Nanobody design against the mRNA interferase MazF

The surface covered by the binder was a patch of strands and loops on MazF, an RNA-cleaving toxin, here from the Rhizobium/Agrobacterium group. All structures and binding outcomes below came from computation, and none was measured.

Target sequence: MKRGDVVTVILSSDLGKPRPAVVVQTDSMTESQLRTLLVCPITSFSSGPSIFRVPVEPTSTNGLKLQSEVMVDKISPASRQRIGDVIGTFDDVTMRRVERSMALALGFAG

Starting nanobody sequence: EVQLVESGGGLVQAGGSLRLSCVASGIDFDLDIAAWYRQPPGNERDWVATILGDDTYYADSVKGRFTVSRDNAKNTLYLQMNSLEPEDTATYYCWDFDTNIWGQGTLVTVSS

The predicted pose of the binder on its target:
Amino acid sequence: MKRGDVVTVILSSDLGKPRPAVVVQTDSMTESQLRTLLVCPITSFSSGPSIFRVPVEPTSTNGLKLQSEVMVDKISPASRQRIGDVIGTFDDVTMRRVERSMALALGFAG
Amino acid sequence: EVQLVESGGGLVQAGGSLRLSCVASGIDFDLDIAAWYRQPPGNERDWVATILGDDTYYADSVKGRFTVSRDNAKNTLYLQMNSLEPEDTATYYCWDFDTNIWGQGTLVTVSS
Repeated sequence: MKRGDVVTVILSSDLGKPRPAVVVQTDSMTESQLRTLLVCPITSFSSGPSIFRVPVEPTSTNGLKLQSEVMVDKISPASRQRIGDVIGTFDDVTMRRVERSMALALGFAG
Repeated sequence: EVQLVESGGGLVQAGGSLRLSCVASGIDFDLDIAAWYRQPPGNERDWVATILGDDTYYADSVKGRFTVSRDNAKNTLYLQMNSLEPEDTATYYCWDFDTNIWGQGTLVTVSS
């Protein structure tokens, strides 16, 4: 499991409904003894334009089935126990957009 | 090879009940984190219920009417469906979280 992988997660905010998410933490944290991973959940519901939402089209490599958005504004810890198999991975272009959105959300870009 | 096989579907009158089963097979396979989904005719697959260890979760449309449970000795997931409505008509699928494997589905038809 690496940064940019798309996984299925069950987050407590989703009341038990499984959903896709992208792993956004550095790989050394994933390889550590920490019990959680930082993920951004992915939704097929559009909330309108936002710099904290990254639109993503489904591809055979990313494992998504519908036009989706990465919800950077909802970055969350997920328990390793509640992270399923890798279903795909994002390309570098998509991950760069996610990274820029995270930098804005966390106040690093200005 | 891990397989999930659903059964228990059929035709039932509105207000009736059905119990679906999902039998898991494979080495060291359990259904610790598993879910039921349903696909109404001509529509997309919708989430119905999740079992996560000892906790259970339900979509709003089935809450209070459906109960998900597991029998670890039989490697079987159940969905008890009560007070069935015509809107519950769908093919029901079980899904295993750890393996991301789907069953082939069992059809439930609720007549008015």

Binder positions were numbered sequentially along the chain. Each candidate carried substitutions in the binder and was compared with the baseline, the best design up to then. The first baseline was the starting nanobody, which had no reliably predicted pose.

The first candidate, Y to L at position 57 in CDR2, ranked lower. It gave up an aromatic ring and a hydroxyl, but neither version docked reliably, so no contact explained the drop.

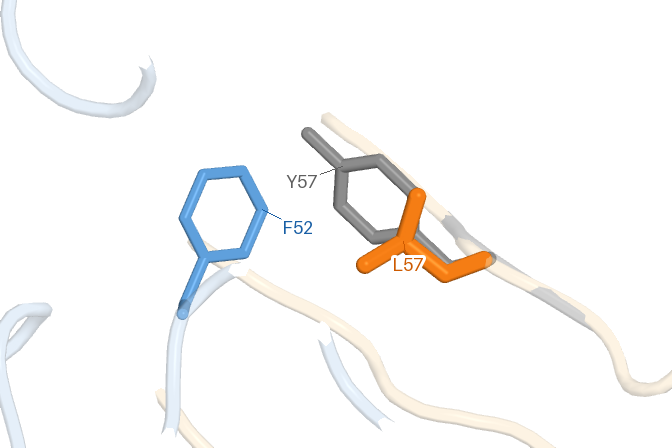
Y to L at position 57 near target F52, with the old binder laid onto the new pose, the old side chain gray, the new one orange and target residues blue. The close-ups each come from a single predicted structure, whose polar contacts are dashed; a bond that most other predictions lack is treated as absent in the text.

Y to N at the same position also came out behind in the prediction. A small polar amide left the binding mode just as uncertain.

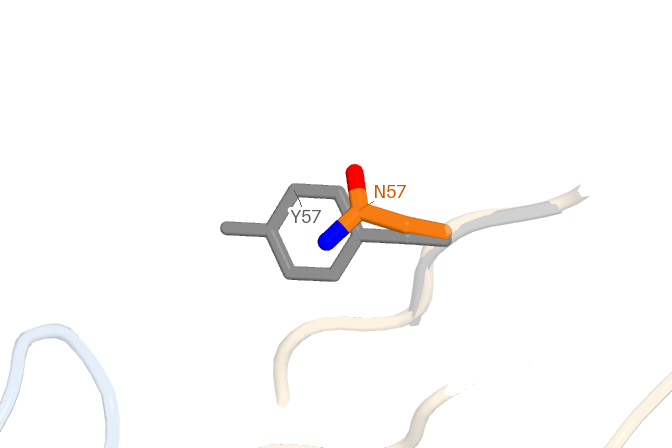
Y to N at position 57, with the old binder laid onto the new pose and no target residue close enough to draw.

L to F at position 52 in CDR2 was expected to hurt. The side chain became bulkier and more rigid, but there was no dependable pose in which to judge its fit.

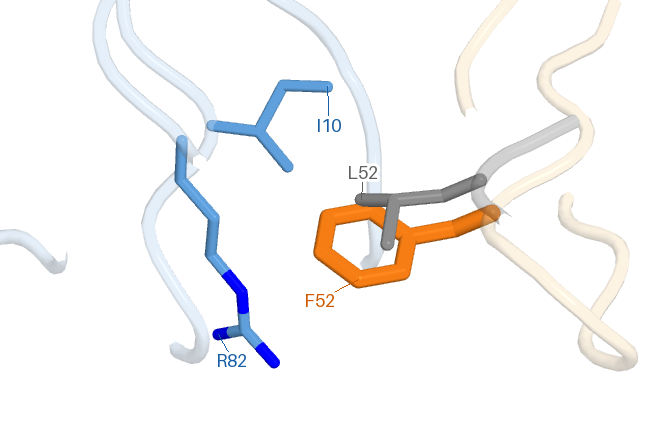
L to F at position 52, with target I10 and R82.

In CDR3, T to D at position 99 ranked lower. It put a second negative charge beside binder D98, and the complex remained unresolved.

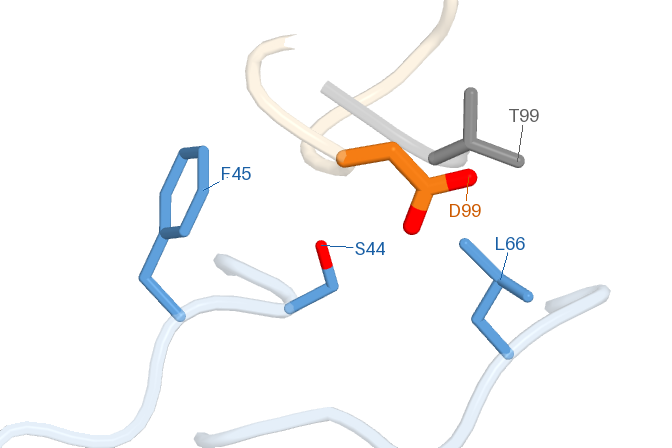
T to D at position 99 near target S44, F45 and L66, with the old binder laid onto the new pose.

F to H at position 97, also in CDR3, came out behind in the prediction. The smaller, more polar ring gave no trustworthy contacts to interpret.

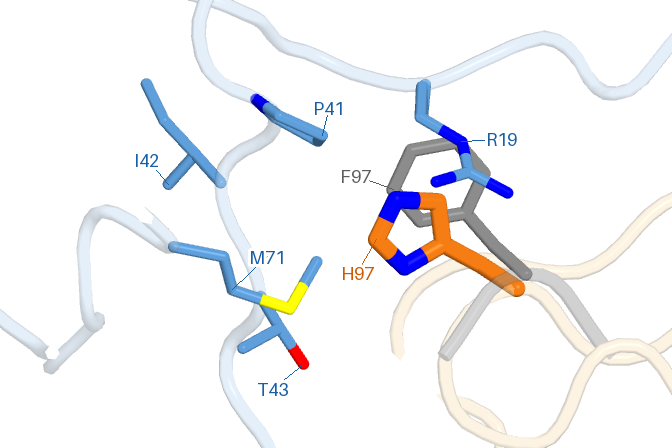
F to H at position 97 near target R19, P41, I42, T43 and M71, with the old binder laid onto the new pose.

T to I at position 99 was expected to hurt. A hydrophobic side chain did no more than an acidic one to settle the binder on the target.

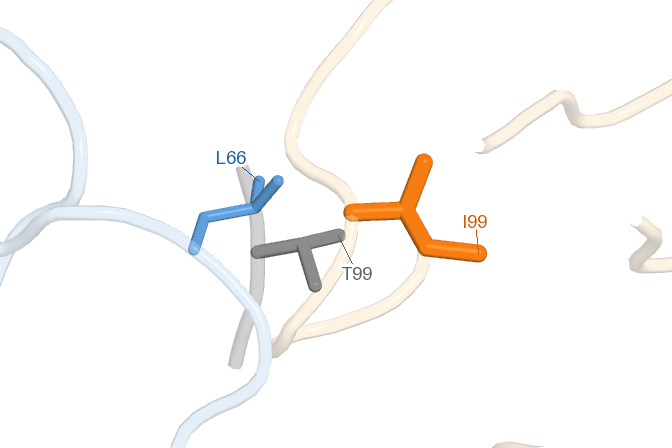
T to I at position 99 near target L66, with the old binder laid onto the new pose.

I to V at position 33 in CDR1 ranked lower. It trimmed a single carbon, and with the pose still uncertain, the cause was unclear.

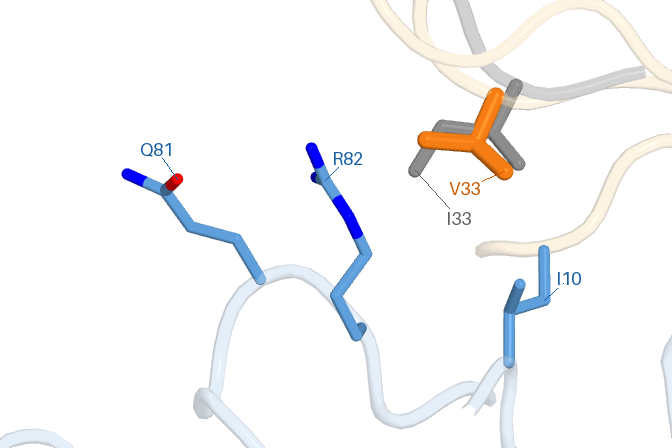
I to V at position 33, with target I10, Q81 and R82.

D to K at position 98 in CDR3 came out ahead in the prediction and became the baseline. A credible pose appeared, with K98 hydrogen-bonded to the backbone of target Q81. Lysine's long arm ends in an amine that can donate to backbone carbonyls, which aspartate cannot do, and this probably helped anchor the loop.

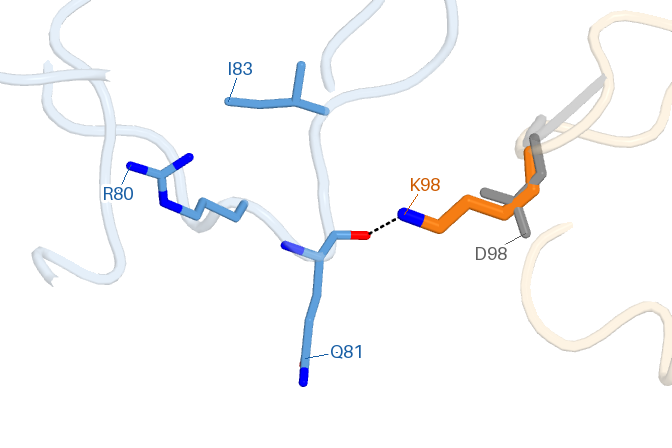
D to K at position 98, with target R80, Q81 and I83.

K to S at position 98 ranked lower. The bond to target Q81 disappeared along with the reliable pose. Merely removing the original acid therefore seemed insufficient, and lysine's reach or charge appeared to matter.

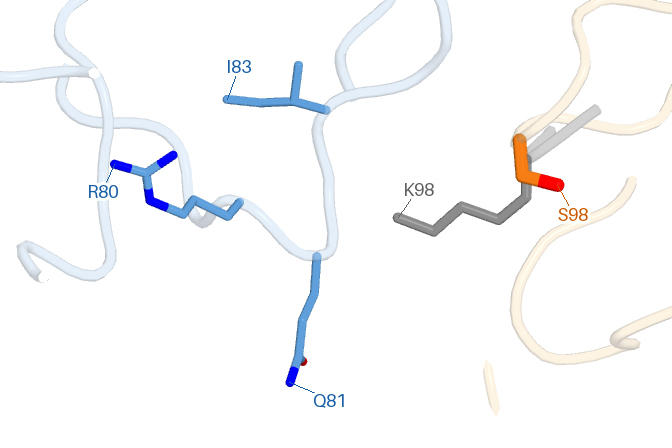
K to S at position 98, with target R80, Q81 and I83.

F to V at position 97, together with N to I at position 100, was expected to hurt badly. In the baseline, F97 lay against target T8, V9, I10, R82, I83 and G84, while N100 rested on target D85. The candidate had no settled pose. Valine may have underfilled the site, or isoleucine may have suited an acidic neighbour poorly, but the effects could not be separated.

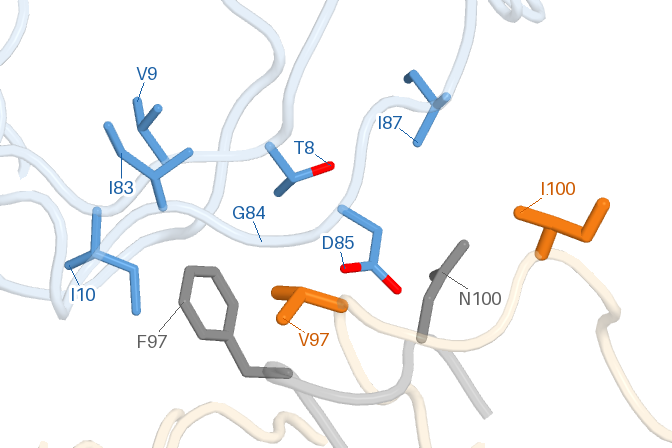
F to V at position 97 and N to I at position 100, with target T8, V9, I10, I83, G84, D85 and I87.

T to N at position 50 in CDR2 ranked far lower. T50 had sat against target G16 and hydrogen-bonded to its backbone, whereas N50 left the pose uncertain. Glycine allows a close approach, and the compact threonine probably fitted where a longer amide could not.

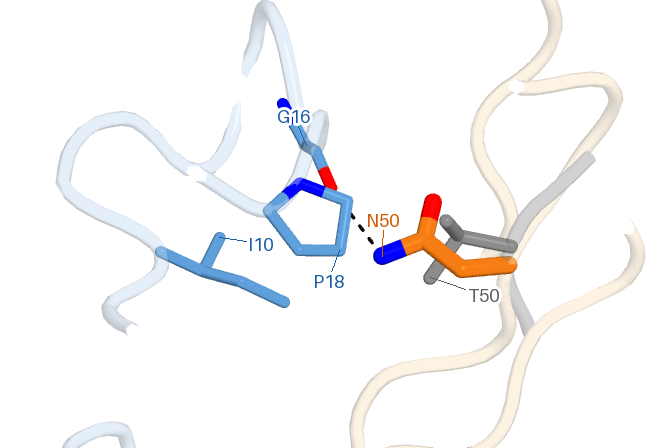
T to N at position 50, with target I10, G16 and P18.

With F to Y at position 97, the candidate came out far behind in the prediction. One added hydroxyl cost the binder its defined pose. The site that held F97, between target T8 to I10 and R82 to G84, apparently lacked room or a partner for a polar tip.

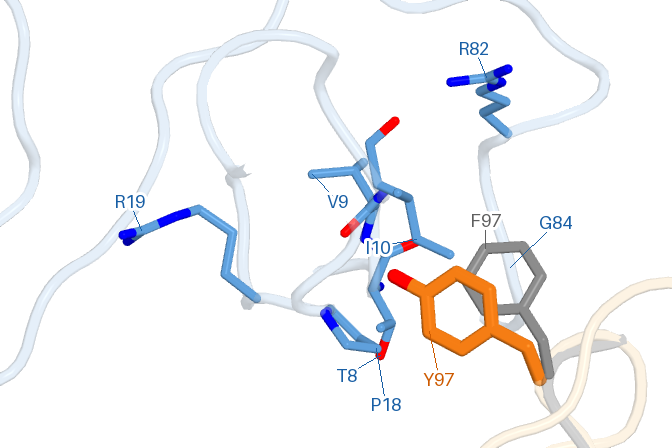
F to Y at position 97 near target T8, V9, I10, P18, R19, R82 and G84, with the variant laid onto the earlier design's pose.

F to L at position 97 ranked higher and was carried forward. L97 kept the packing against target T8, R82, I83 and G84 but no longer reached V9 or I10. Since it touched less of the target, the gain may have come from an easier fit for a smaller, still hydrophobic side chain.

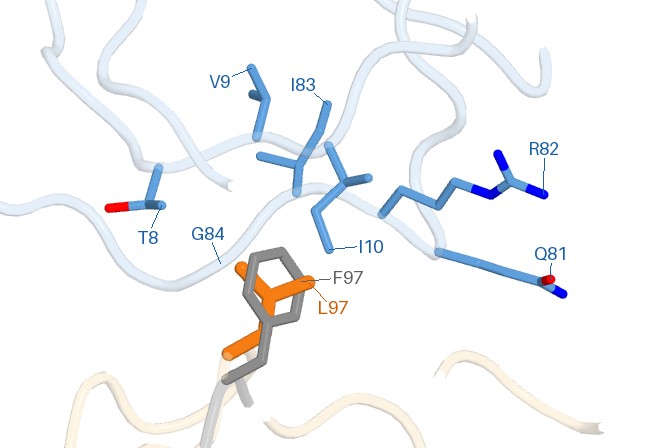
F to L at position 97, with target T8, V9, I10, Q81, R82, I83 and G84.

K to L at position 98, paired with T to N at position 99, was expected to hurt substantially. In this baseline, K98 leaned on target Q81 and hydrogen-bonded to the backbone of R80, Q81 and I83, while T99 only grazed target D85. The candidate did not dock reliably. Leucine's side chain cannot form such bonds, making it the likelier cause, though neither substitution was tried alone.

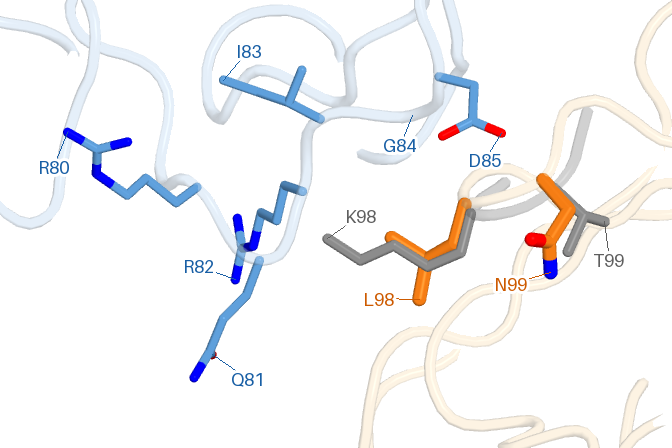
K to L at position 98 and T to N at position 99, with target R80, Q81, R82, I83, G84 and D85.

A to I at position 34 in CDR1, with L to I at position 52, came out ahead in the prediction, and both entered the baseline. Position 34 made no consistent target contact before or after. I52 lay against target I10 and R82, as L52 had, and binder L97 gained contact with I10. The pair may have subtly reshaped the hydrophobic face, but neither could be credited individually.

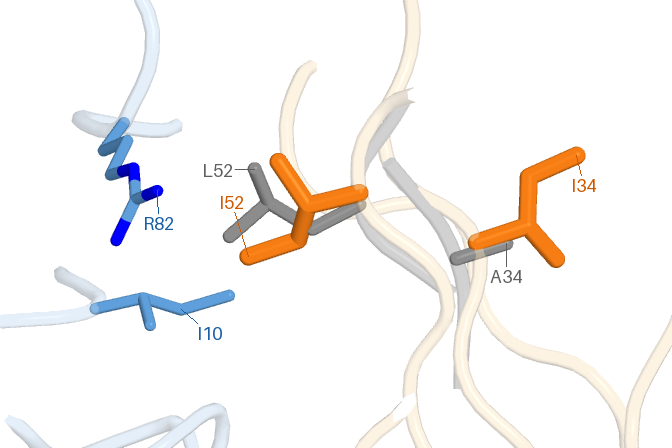
L to I at position 52 and A to I at position 34, with target I10 and R82.

Y to E at position 57, combined with W to Y at position 95 in CDR3, ranked far lower. E57 still touched target L15 and G16. Y95 stayed against target T8 and added a hydrogen bond to it, but lost the contact W95 had made with P18. Elsewhere, L97 reached target P18, K98 bonded to the Q81 backbone and N100 met I87. These gains evidently did not compensate, perhaps because both substitutions reduced aromatic cover over nonpolar surface.

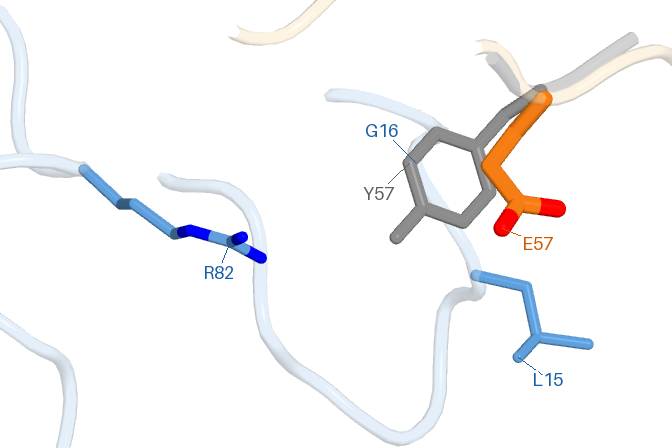
Y to E at position 57, with target L15, G16 and R82.

D to R at position 32 in CDR1 was expected to help and was kept. Neither residue contacted the target consistently. Binder K98, however, exchanged its hydrogen bonds to the backbone of target R80 and I83 for a salt bridge with target D85. The charge reversal may have acted indirectly, through loop shape or electrostatics.

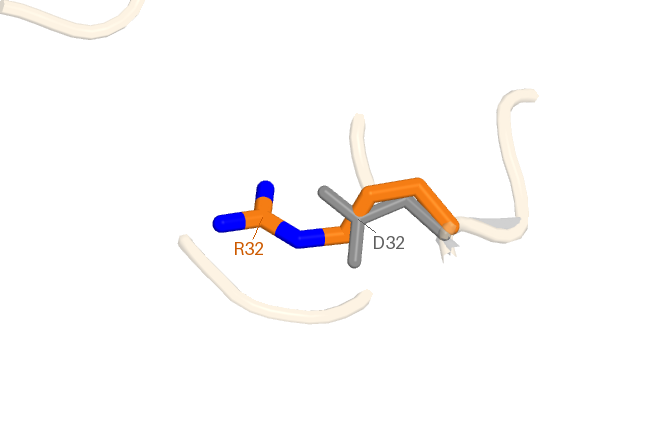
D to R at position 32, with no target residue close enough to draw.

L to N at position 97 came out far behind in the prediction. L97 had packed against target T8, I10, R82 and G84, whereas N97 only brushed those residues and I83. The two side chains are similar in size, which suggested that the site needed hydrophobic character.

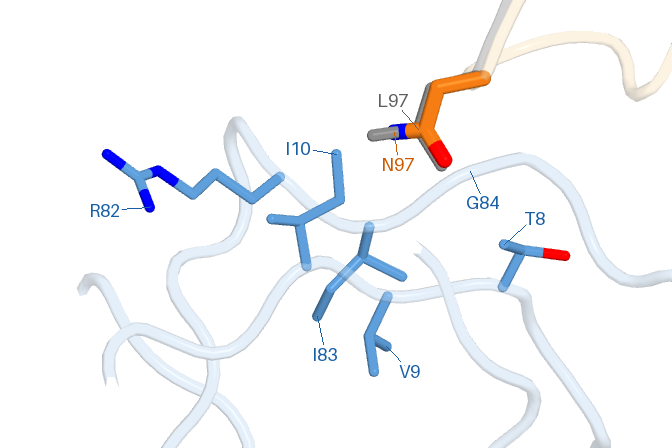
L to N at position 97, with target T8, V9, I10, R82, I83 and G84.

The best design overall carried R32, I34, I52, L97 and K98. It ranked far higher than the start and had a confidently predicted interface.

Final sequence: EVQLVESGGGLVQAGGSLRLSCVASGIDFDLRIIAWYRQPPGNERDWVATIIGDDTYYADSVKGRFTVSRDNAKNTLYLQMNSLEPEDTATYYCWDLKTNIWGQGTLVTVSS

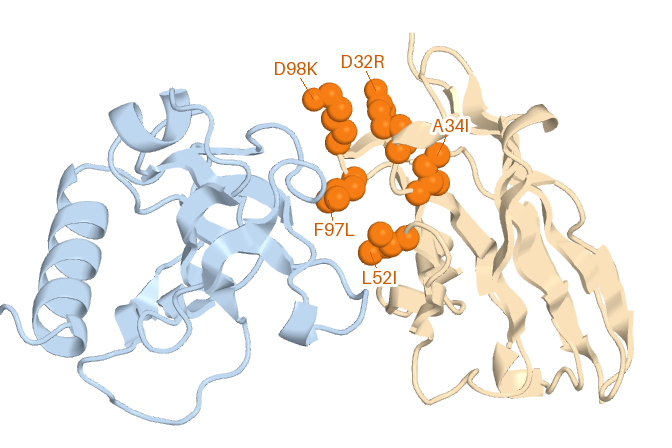
The whole final complex, with the target pale blue, the binder pale orange and side chains that differ from the start as orange spheres.

The predictions favored a hydrophobic centre with polar anchors on either side. At binder position 97, against target T8, I10, R82 and G84, leucine did best and phenylalanine was tolerated. Around it, binder I52 covered target I10 and R82, I33 met R82, and W95 spanned T8 and P18. One anchor was the long, positive K98, which paired with target D85 through a salt bridge and a backbone-to-backbone hydrogen bond, while nearby N100 rested on target I87. The other was the small T50, bonded to the backbone of target G16 and flanked by aromatics: Y57 on target L15 and G16, and framework W47 on G16, K17 and P18. Away from direct contact, arginine was preferred to aspartate at position 32.

The predictions argued against polar groups at binder position 97, short side chains at 98 and asparagine at 50. Replacing Y57 or T99, enlarging position 52 to phenylalanine and shortening I33 also ranked lower, but that evidence was weaker because it came from uncertain poses or paired substitutions.